# Shaping a nanobody against a HicA toxin

The target is a HicA-family toxin from the Microgenomates group, the toxic half of a toxin–antitoxin "addiction module". The site spans a lysine-rich helix, the turn after it, neighbouring strands and a nearby loop.

Target sequence: MPKIPIVSAHKLIKVLKKKGFTLDHVSGSHHIFYHPEGKLRASVPVHKGRDLGKGITLSILKDAKITPEEFTKLLSN

Starting nanobody: QVQLVESGGGLVRPGGSLRLSCAASGSSISDYTMGWYRQAPGKQRELVARINEYNYAYYADSVKGRFTISRDNAKNAVYLQMNSLKPEDTAVYYCNANLDLYPEANYWGQGTQVTVSS

Computed backbone of the complex, before any changes:
Amino acid sequence: MPKIPIVSAHKLIKVLKKKGFTLDHVSGSHHIFYHPEGKLRASVPVHKGRDLGKGITLSILKDAKITPEEFTKLLSN
Amino acid sequence: QVQLVESGGGLVRPGGSLRLSCAASGSSISDYTMGWYRQAPGKQRELVARINEYNYAYYADSVKGRFTISRDNAKNAVYLQMNSLKPEDTAVYYCNANLDLYPEANYWGQGTQVTVSS
């Protein structure tokens, strides 16, 4: 498993937005992000007071075509 | 908590230009995704352009290359520069502000009319 930090949905959403994703809509607890130019979608579960699991974080990054290394760099900026 | 007021609409001939302004008050727009939408008579409101807090801008295919969205967080304002206007651009244009984590934080202006006609 790639090494990534455990993060909140808020921090993951910030990384998505730094990569040009924008909120498309909300479905239940999931905030659906879309990148029009890449036709990419990322579904982020948002639960107050909870960090995301590493597995779901990696799955979201894969859907967004963001590498774990890129994710770590964008978190620190 | 954000109030949005659009201005700059009017009547213009095909091929002309207009610049729309959206003045925000009540809260800073610095954390908001800002957008312009339009609604023509008998049609649903449609996205024209959006710009997020990191200055990534997105455009509907019908306006790409002709319209430019920009934001000025220091003036708490968003703009839409509309060039090469066509009769099909005739609509009421609405400013929108949205927070991604708080879907209830979705605010609209009252709109400004743009009419492109000979």

A structure prediction model produced every structure and binding outcome described here, and none has been measured. Residues are numbered sequentially along each chain, with no antibody numbering scheme.

At the start, the nanobody's CDR2 loop lies along the target's K17 to G20 and reaches its T22 and P36. CDR3 meets the target's helix at H10, I13 and K17 and its strands around L23 and H31. Each candidate is made from the best design so far, the incumbent, and compared with it. All mutations are in the nanobody.

## CDR2 and CDR3 along the target's helix

What does D100L do in CDR3? Predicted binding is reduced, and the starting design remains the incumbent. The aspartate forms a salt bridge with the target's K17 while resting against L23 and F33. Leucine might suit those greasy neighbours, but it cannot pair with the lysine, and the model no longer places the nanobody reliably. The charge probably matters.

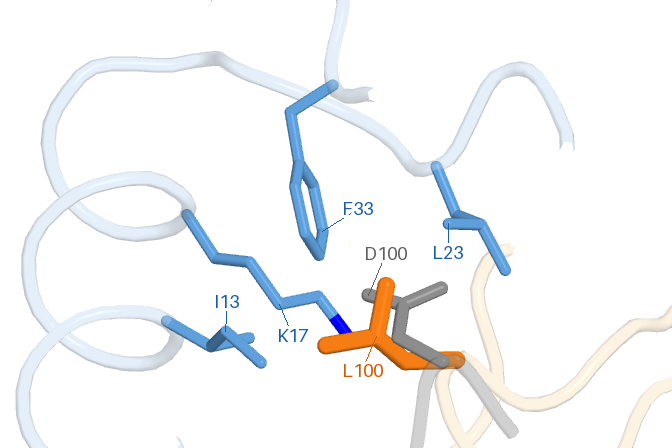
D100L beside the target's I13, K17, L23 and F33, with the old side chain gray, the new one orange and target residues blue. The close-ups each come from a single predicted structure, whose polar contacts are dashed; the description keeps to bonds found in a majority of the models.

How does Y56H fare alongside L101M? Predicted affinity increases, and this candidate becomes the incumbent. The histidine keeps the tyrosine's hydrogen bond to the backbone of the target's K18 and stays against G20, though it lies less against K18 and K19. Methionine meets the same target residues as leucine did: H10, I13 and V46. These contacts offer no obvious reason for the gain.

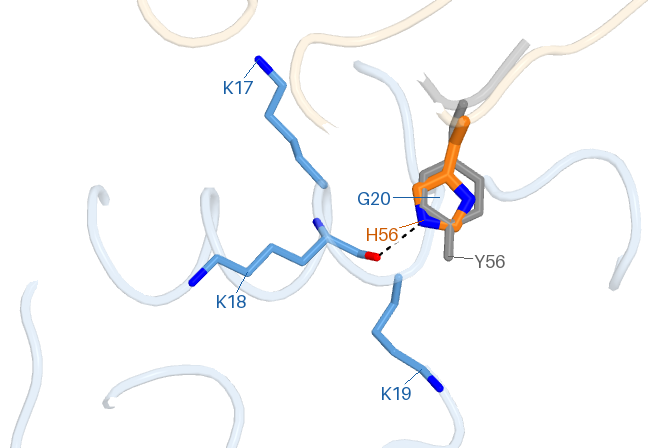
Y56H next to the target's K17, K18, K19 and G20.

What happens when CDR2 takes R50D and Y54S? Predicted binding is greatly reduced, with no dependable docking position. In the incumbent, R50 hydrogen-bonds to the target's T22, and Y54 lies against its K17 and K18. Aspartate shortens the first side chain and reverses its charge, while serine removes the ring of the second. Either could be responsible.

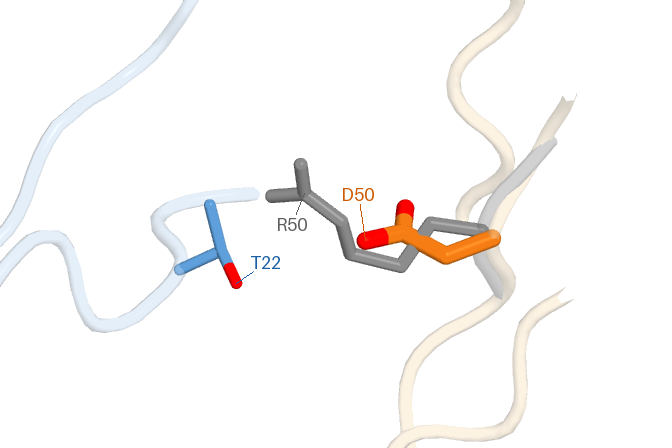
R50D near the target's T22, with the variant laid onto the earlier design's pose.

And Y54H paired with P103L? Predicted affinity decreases sharply, and the placement is again uncertain. Histidine offers a smaller, more polar ring to the hydrocarbon stems of the target's K17 and K18. The nanobody's P103 sits against the target's L23 and H31, and replacing it may also loosen CDR3, since proline restrains the backbone. Neither mutation is kept.

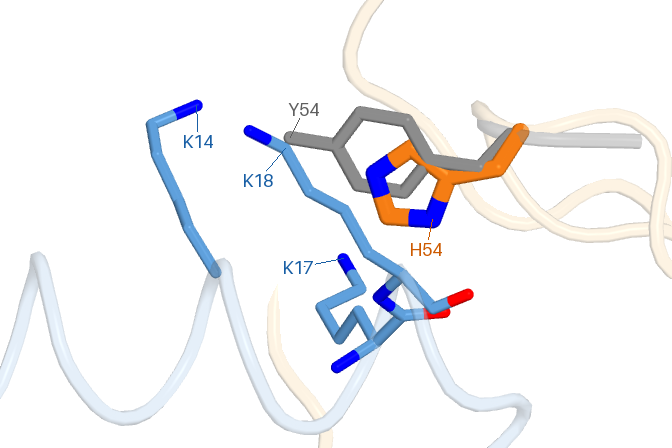
Y54H by the target's K14, K17 and K18, with the variant overlaid on the earlier design's pose.

## The base of CDR3 and the target's strand

What comes of N98R and L99N, at the base of CDR3? Predicted binding is improved, and both are carried forward. Neither original residue touches the target consistently, and the new N99 doesn't either. R98, however, reaches the target's L23 and hydrogen-bonds to its backbone, and the nanobody's D100 gains a bond to that backbone too. Exposed strand backbone welcomes polar partners, which plausibly explains the gain, although the mutations are not tested separately.

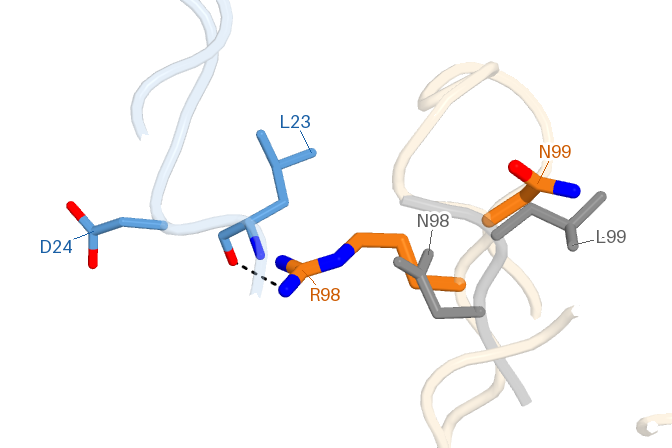
N98R and L99N near the target's L23 and D24.

Where does N52D with R98G lead? To a large decrease in predicted affinity and a complex the model cannot settle on. Glycine removes the side chain that reaches the target's L23. The nanobody's N52 hydrogen-bonds to the backbone of the target's K17, and aspartate cannot donate such a bond as an amide can. Both losses may contribute, and the incumbent stays.

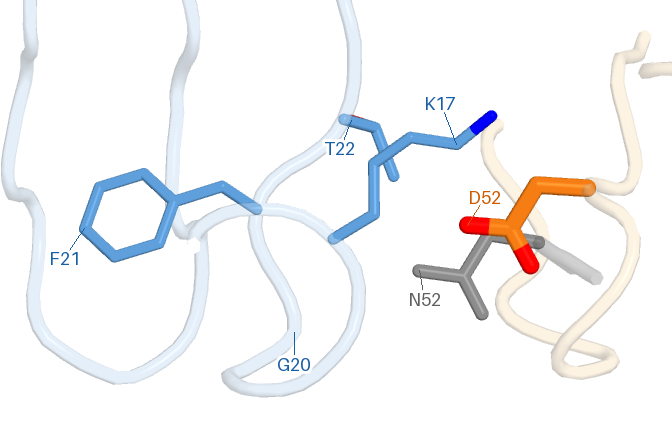
N52D among the target's K17, G20, F21 and T22.

## The tip of CDR3 and the flank of CDR2

What is the effect of A57R plus M101S? Predicted binding is reduced. Position 57 makes no lasting contact with the target as either residue. M101 rests on the target's H10 and I13, whereas serine only grazes them and H31. Lost hydrophobic cover is the likelier cause, though an indirect effect of the arginine cannot be excluded.

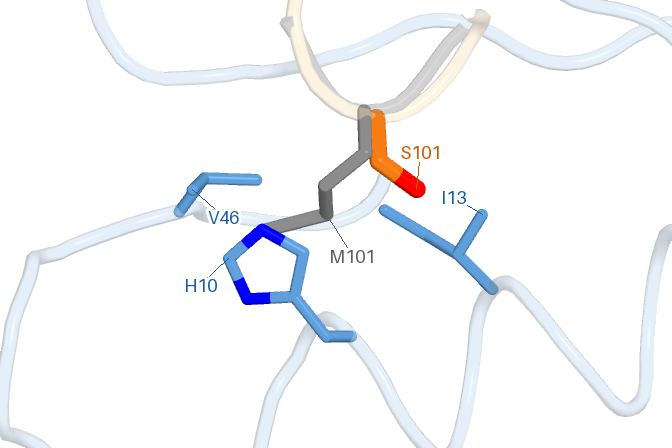
M101S facing the target's H10, I13 and V46.

How do H56N and Y58L work out in CDR2? Predicted affinity decreases. Asparagine stays beside the target's G20 but gives up histidine's contact with K19 and its bond to the K18 backbone. Leucine still meets the target's P36, as tyrosine did. Farther away, the nanobody's D100 loses its bond to the target's L23 backbone, suggesting that changes in CDR2 can unsettle CDR3.

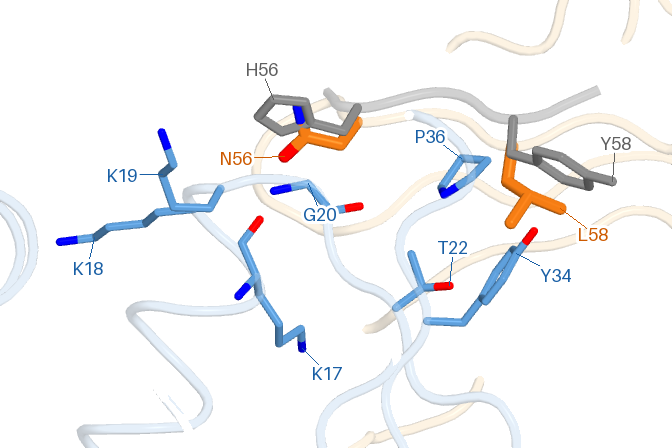
H56N and Y58L along the target's K18, K19, G20 and P36.

What about M101L alone, restoring the original residue? Predicted binding is unchanged, so the incumbent keeps its methionine. Leucine covers the same target residues, H10 and I13, and the nanobody's Y102 now leans on H10 as well. Either sizeable hydrophobic side chain seems to serve. This also hints that Y56H drove the earlier paired gain, although the background has since changed.

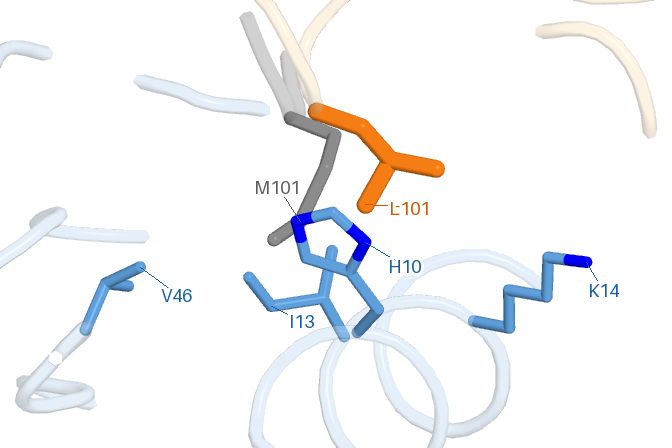
M101L by the target's H10, I13, K14 and V46.

What follows from Y58D and D100E? Predicted affinity decreases. Glutamate keeps the salt bridge to the target's K17 and the bond to its L23 backbone, and even adds a hydrogen bond to T22. Aspartate at 58 still touches the target's P36. The contacts do not explain the decline, though trading an aromatic ring for an acid near the target's E37 is one possible cost.

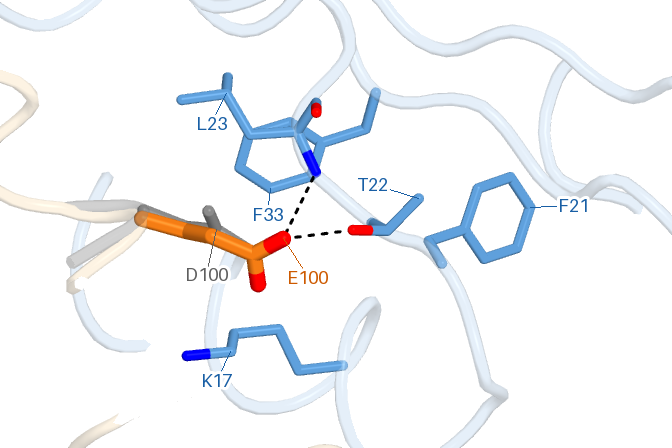
D100E among the target's K17, T22, L23 and F33.

How does R50L perform together with M101L? Predicted binding is improved, making this the new incumbent. Leucine at 50 gives up arginine's hydrogen bond to the target's T22 and only brushes that residue. L101 again covers the target's H10 and I13, with the nanobody's Y102 joining at H10. Since M101L alone made no difference, R50L is the likely source of the gain. Removing a long, positive side chain may suit this lysine-rich surface.

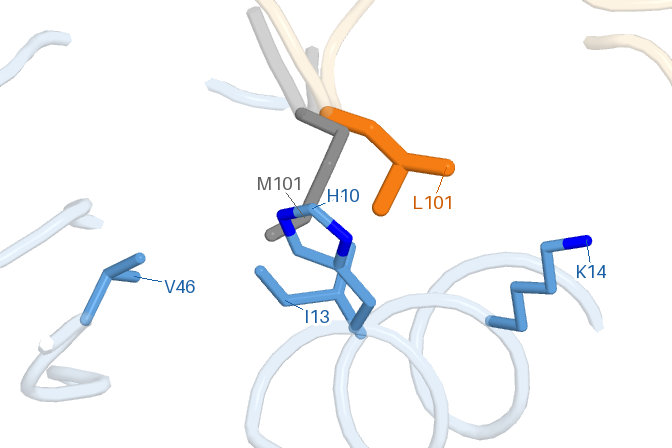
M101L against the target's H10, I13, K14 and V46.

## Around the target's K17 and P36

What do T33W in CDR1 and Y58H in CDR2 bring? A steep decrease in predicted affinity, with no trustworthy arrangement of the complex. In the incumbent, T33 hydrogen-bonds to the target's K17, while Y58 bonds to its G20 backbone and lies across H35, P36 and E37. Tryptophan may crowd the lysine, and histidine has less reach than tyrosine. The pairing leaves their shares unknown.

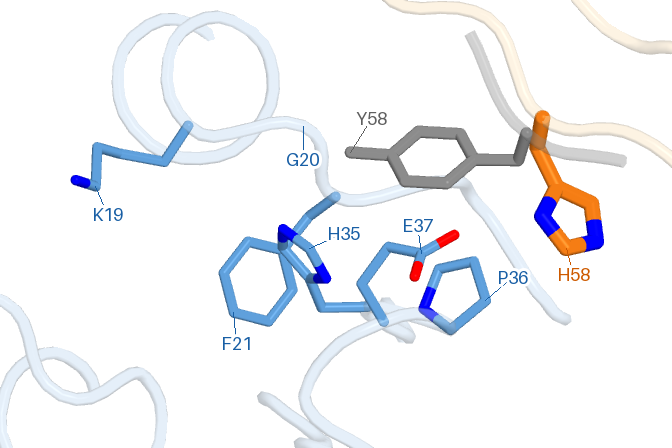
Y58H near the target's G20, H35, P36 and E37.

And N52Q combined with Y58I? Predicted binding is strongly reduced, and the model cannot dock this candidate with confidence. Glutamine keeps the amide that N52 offers the target's K17 backbone, but on a longer arm that may not fit. Isoleucine has neither a hydroxyl for the target's G20 nor a flat ring for P36. Both mutations are dropped.

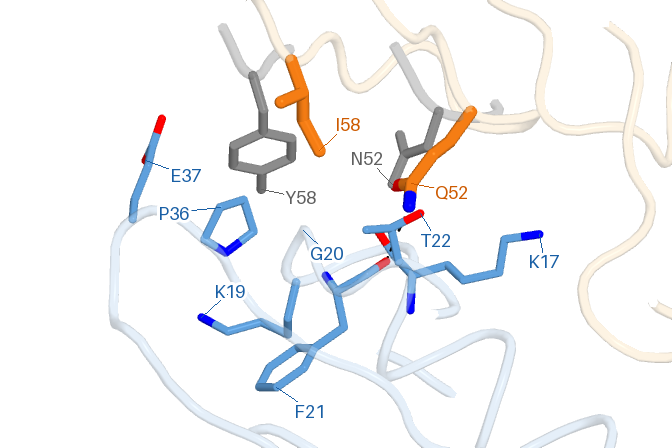
Y58I and N52Q near the target's K17, G20, T22, P36 and E37.

What results from L50N with D100Q? Predicted affinity decreases greatly, and the binding geometry becomes uncertain. L50 has only a light touch on the target's T22. D100 holds the salt bridge to the target's K17 and hydrogen-bonds to T22 and the L23 backbone. Glutamine can hydrogen-bond but has no charge, so the result echoes D100L, although L50N may add to the damage.

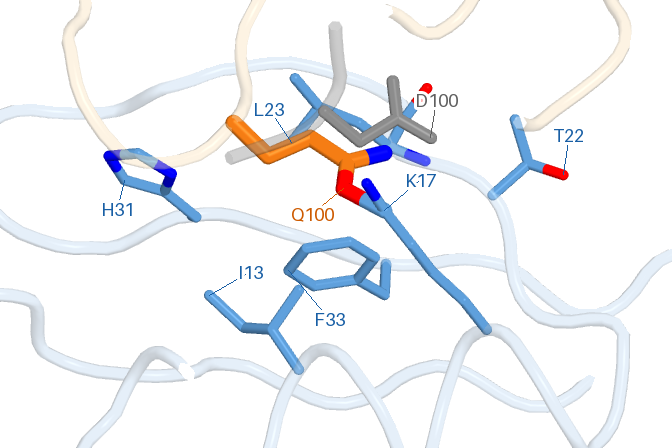
D100Q surrounded by the target's K17, T22, L23 and F33.

How does the nanobody respond to H56Y and Y102D? Predicted binding is reduced, leaving the incumbent in place. Tyrosine at 56 trades the bond to the target's K18 backbone for bonds to H35 and E37, and lies against K19, G20 and H35. Aspartate at 102 loses the ring's contact with the target's H10. Either change could be the cost, and new hydrogen bonds evidently do not guarantee a better prediction.

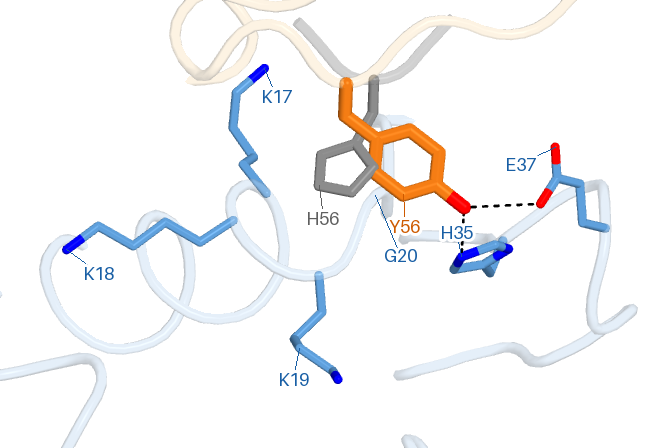
H56Y beside the target's K18, K19, G20, H35 and E37.

## CDR2 beside the target's T22

What does N52T do by itself? Predicted affinity increases greatly, and this candidate takes over as the incumbent. Threonine loses asparagine's bond to the target's K17 backbone and only skims K17 and T22. The gains appear elsewhere: the nanobody's L50 settles against T22, and its L101 meets the target's K14 and forms a backbone hydrogen bond to H10. The nanobody's E53 lies less closely against K17 but keeps its salt bridge.

A compact, neutral residue at 52 may let both loops seat better. It also suggests that the lost hydrogen bond alone does not explain the candidate carrying N52D.

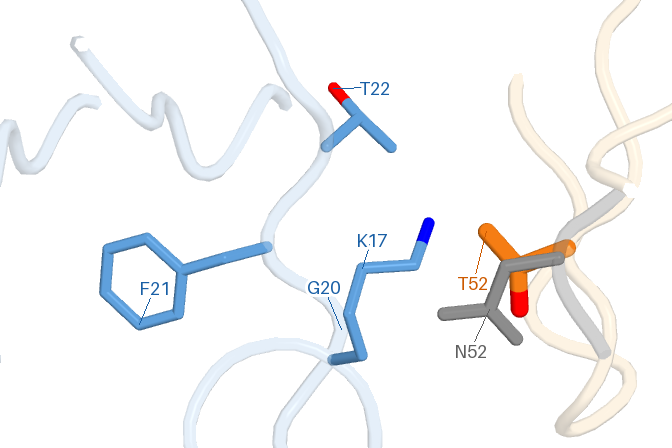
N52T next to the target's K17, G20, F21 and T22.

What happens with L50F and Y58F? Predicted binding is reduced, and neither is adopted. Phenylalanine at 50 meets the target's T22 just as leucine does. At 58, the ring stays on the target's P36 but loses T22, E37 and the hydrogen bond to G20. The nanobody's R98 also lets go of the target's L23 backbone. The missing hydroxyl is a plausible cause, as is extra bulk at 50.

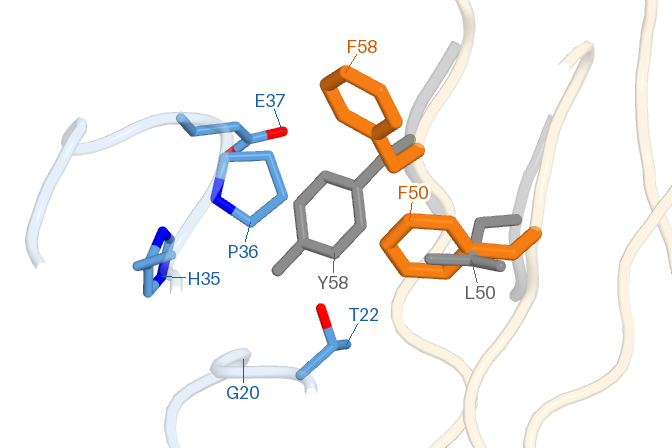
Y58F and L50F near the target's G20, T22, P36 and E37.

## The whole interface

The best design overall carries R50L, N52T, Y56H, N98R and L99N, with position 101 back at its original leucine. Its predicted binding is greatly improved over the start, and the model is confident in its interface.

Final nanobody: QVQLVESGGGLVRPGGSLRLSCAASGSSISDYTMGWYRQAPGKQRELVALITEYNHAYYADSVKGRFTISRDNAKNAVYLQMNSLKPEDTAVYYCNARNDLYPEANYWGQGTQVTVSS

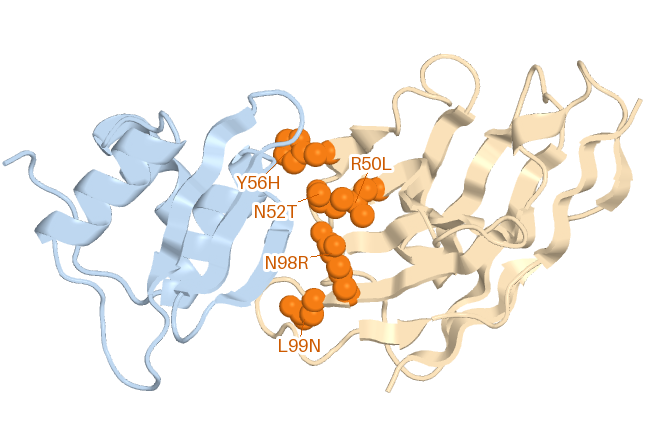
The final complex, with the target pale blue, the nanobody pale orange and side chains that differ from the start as orange spheres.

The predictions favor a binder that surrounds the target's K17: acids at 53 and 100, a small hydrogen-bonding threonine at 33, and tyrosine at 54 along K17 and K18. They also favor polar partners for the target's exposed backbone, with H56 at K18 and G20, Y58 at G20, and R98 and D100 at L23.

Elsewhere they favor close, largely hydrophobic contact. The binder's leucine or methionine at 101 covers the target's H10 and I13, its Y102 leans on H10, and its P103 rests against L23, V26 and H31. Near the target's T22, leucine at 50 and threonine at 52 do best.

The predictions argue against removing the charge at 100, shrinking 101 to serine, or replacing the tyrosines at 54 and 58, though most of that evidence comes from paired mutations. Nor do they reward keeping every hydrogen bond: at 50 and 52, predicted binding is improved when one is given up.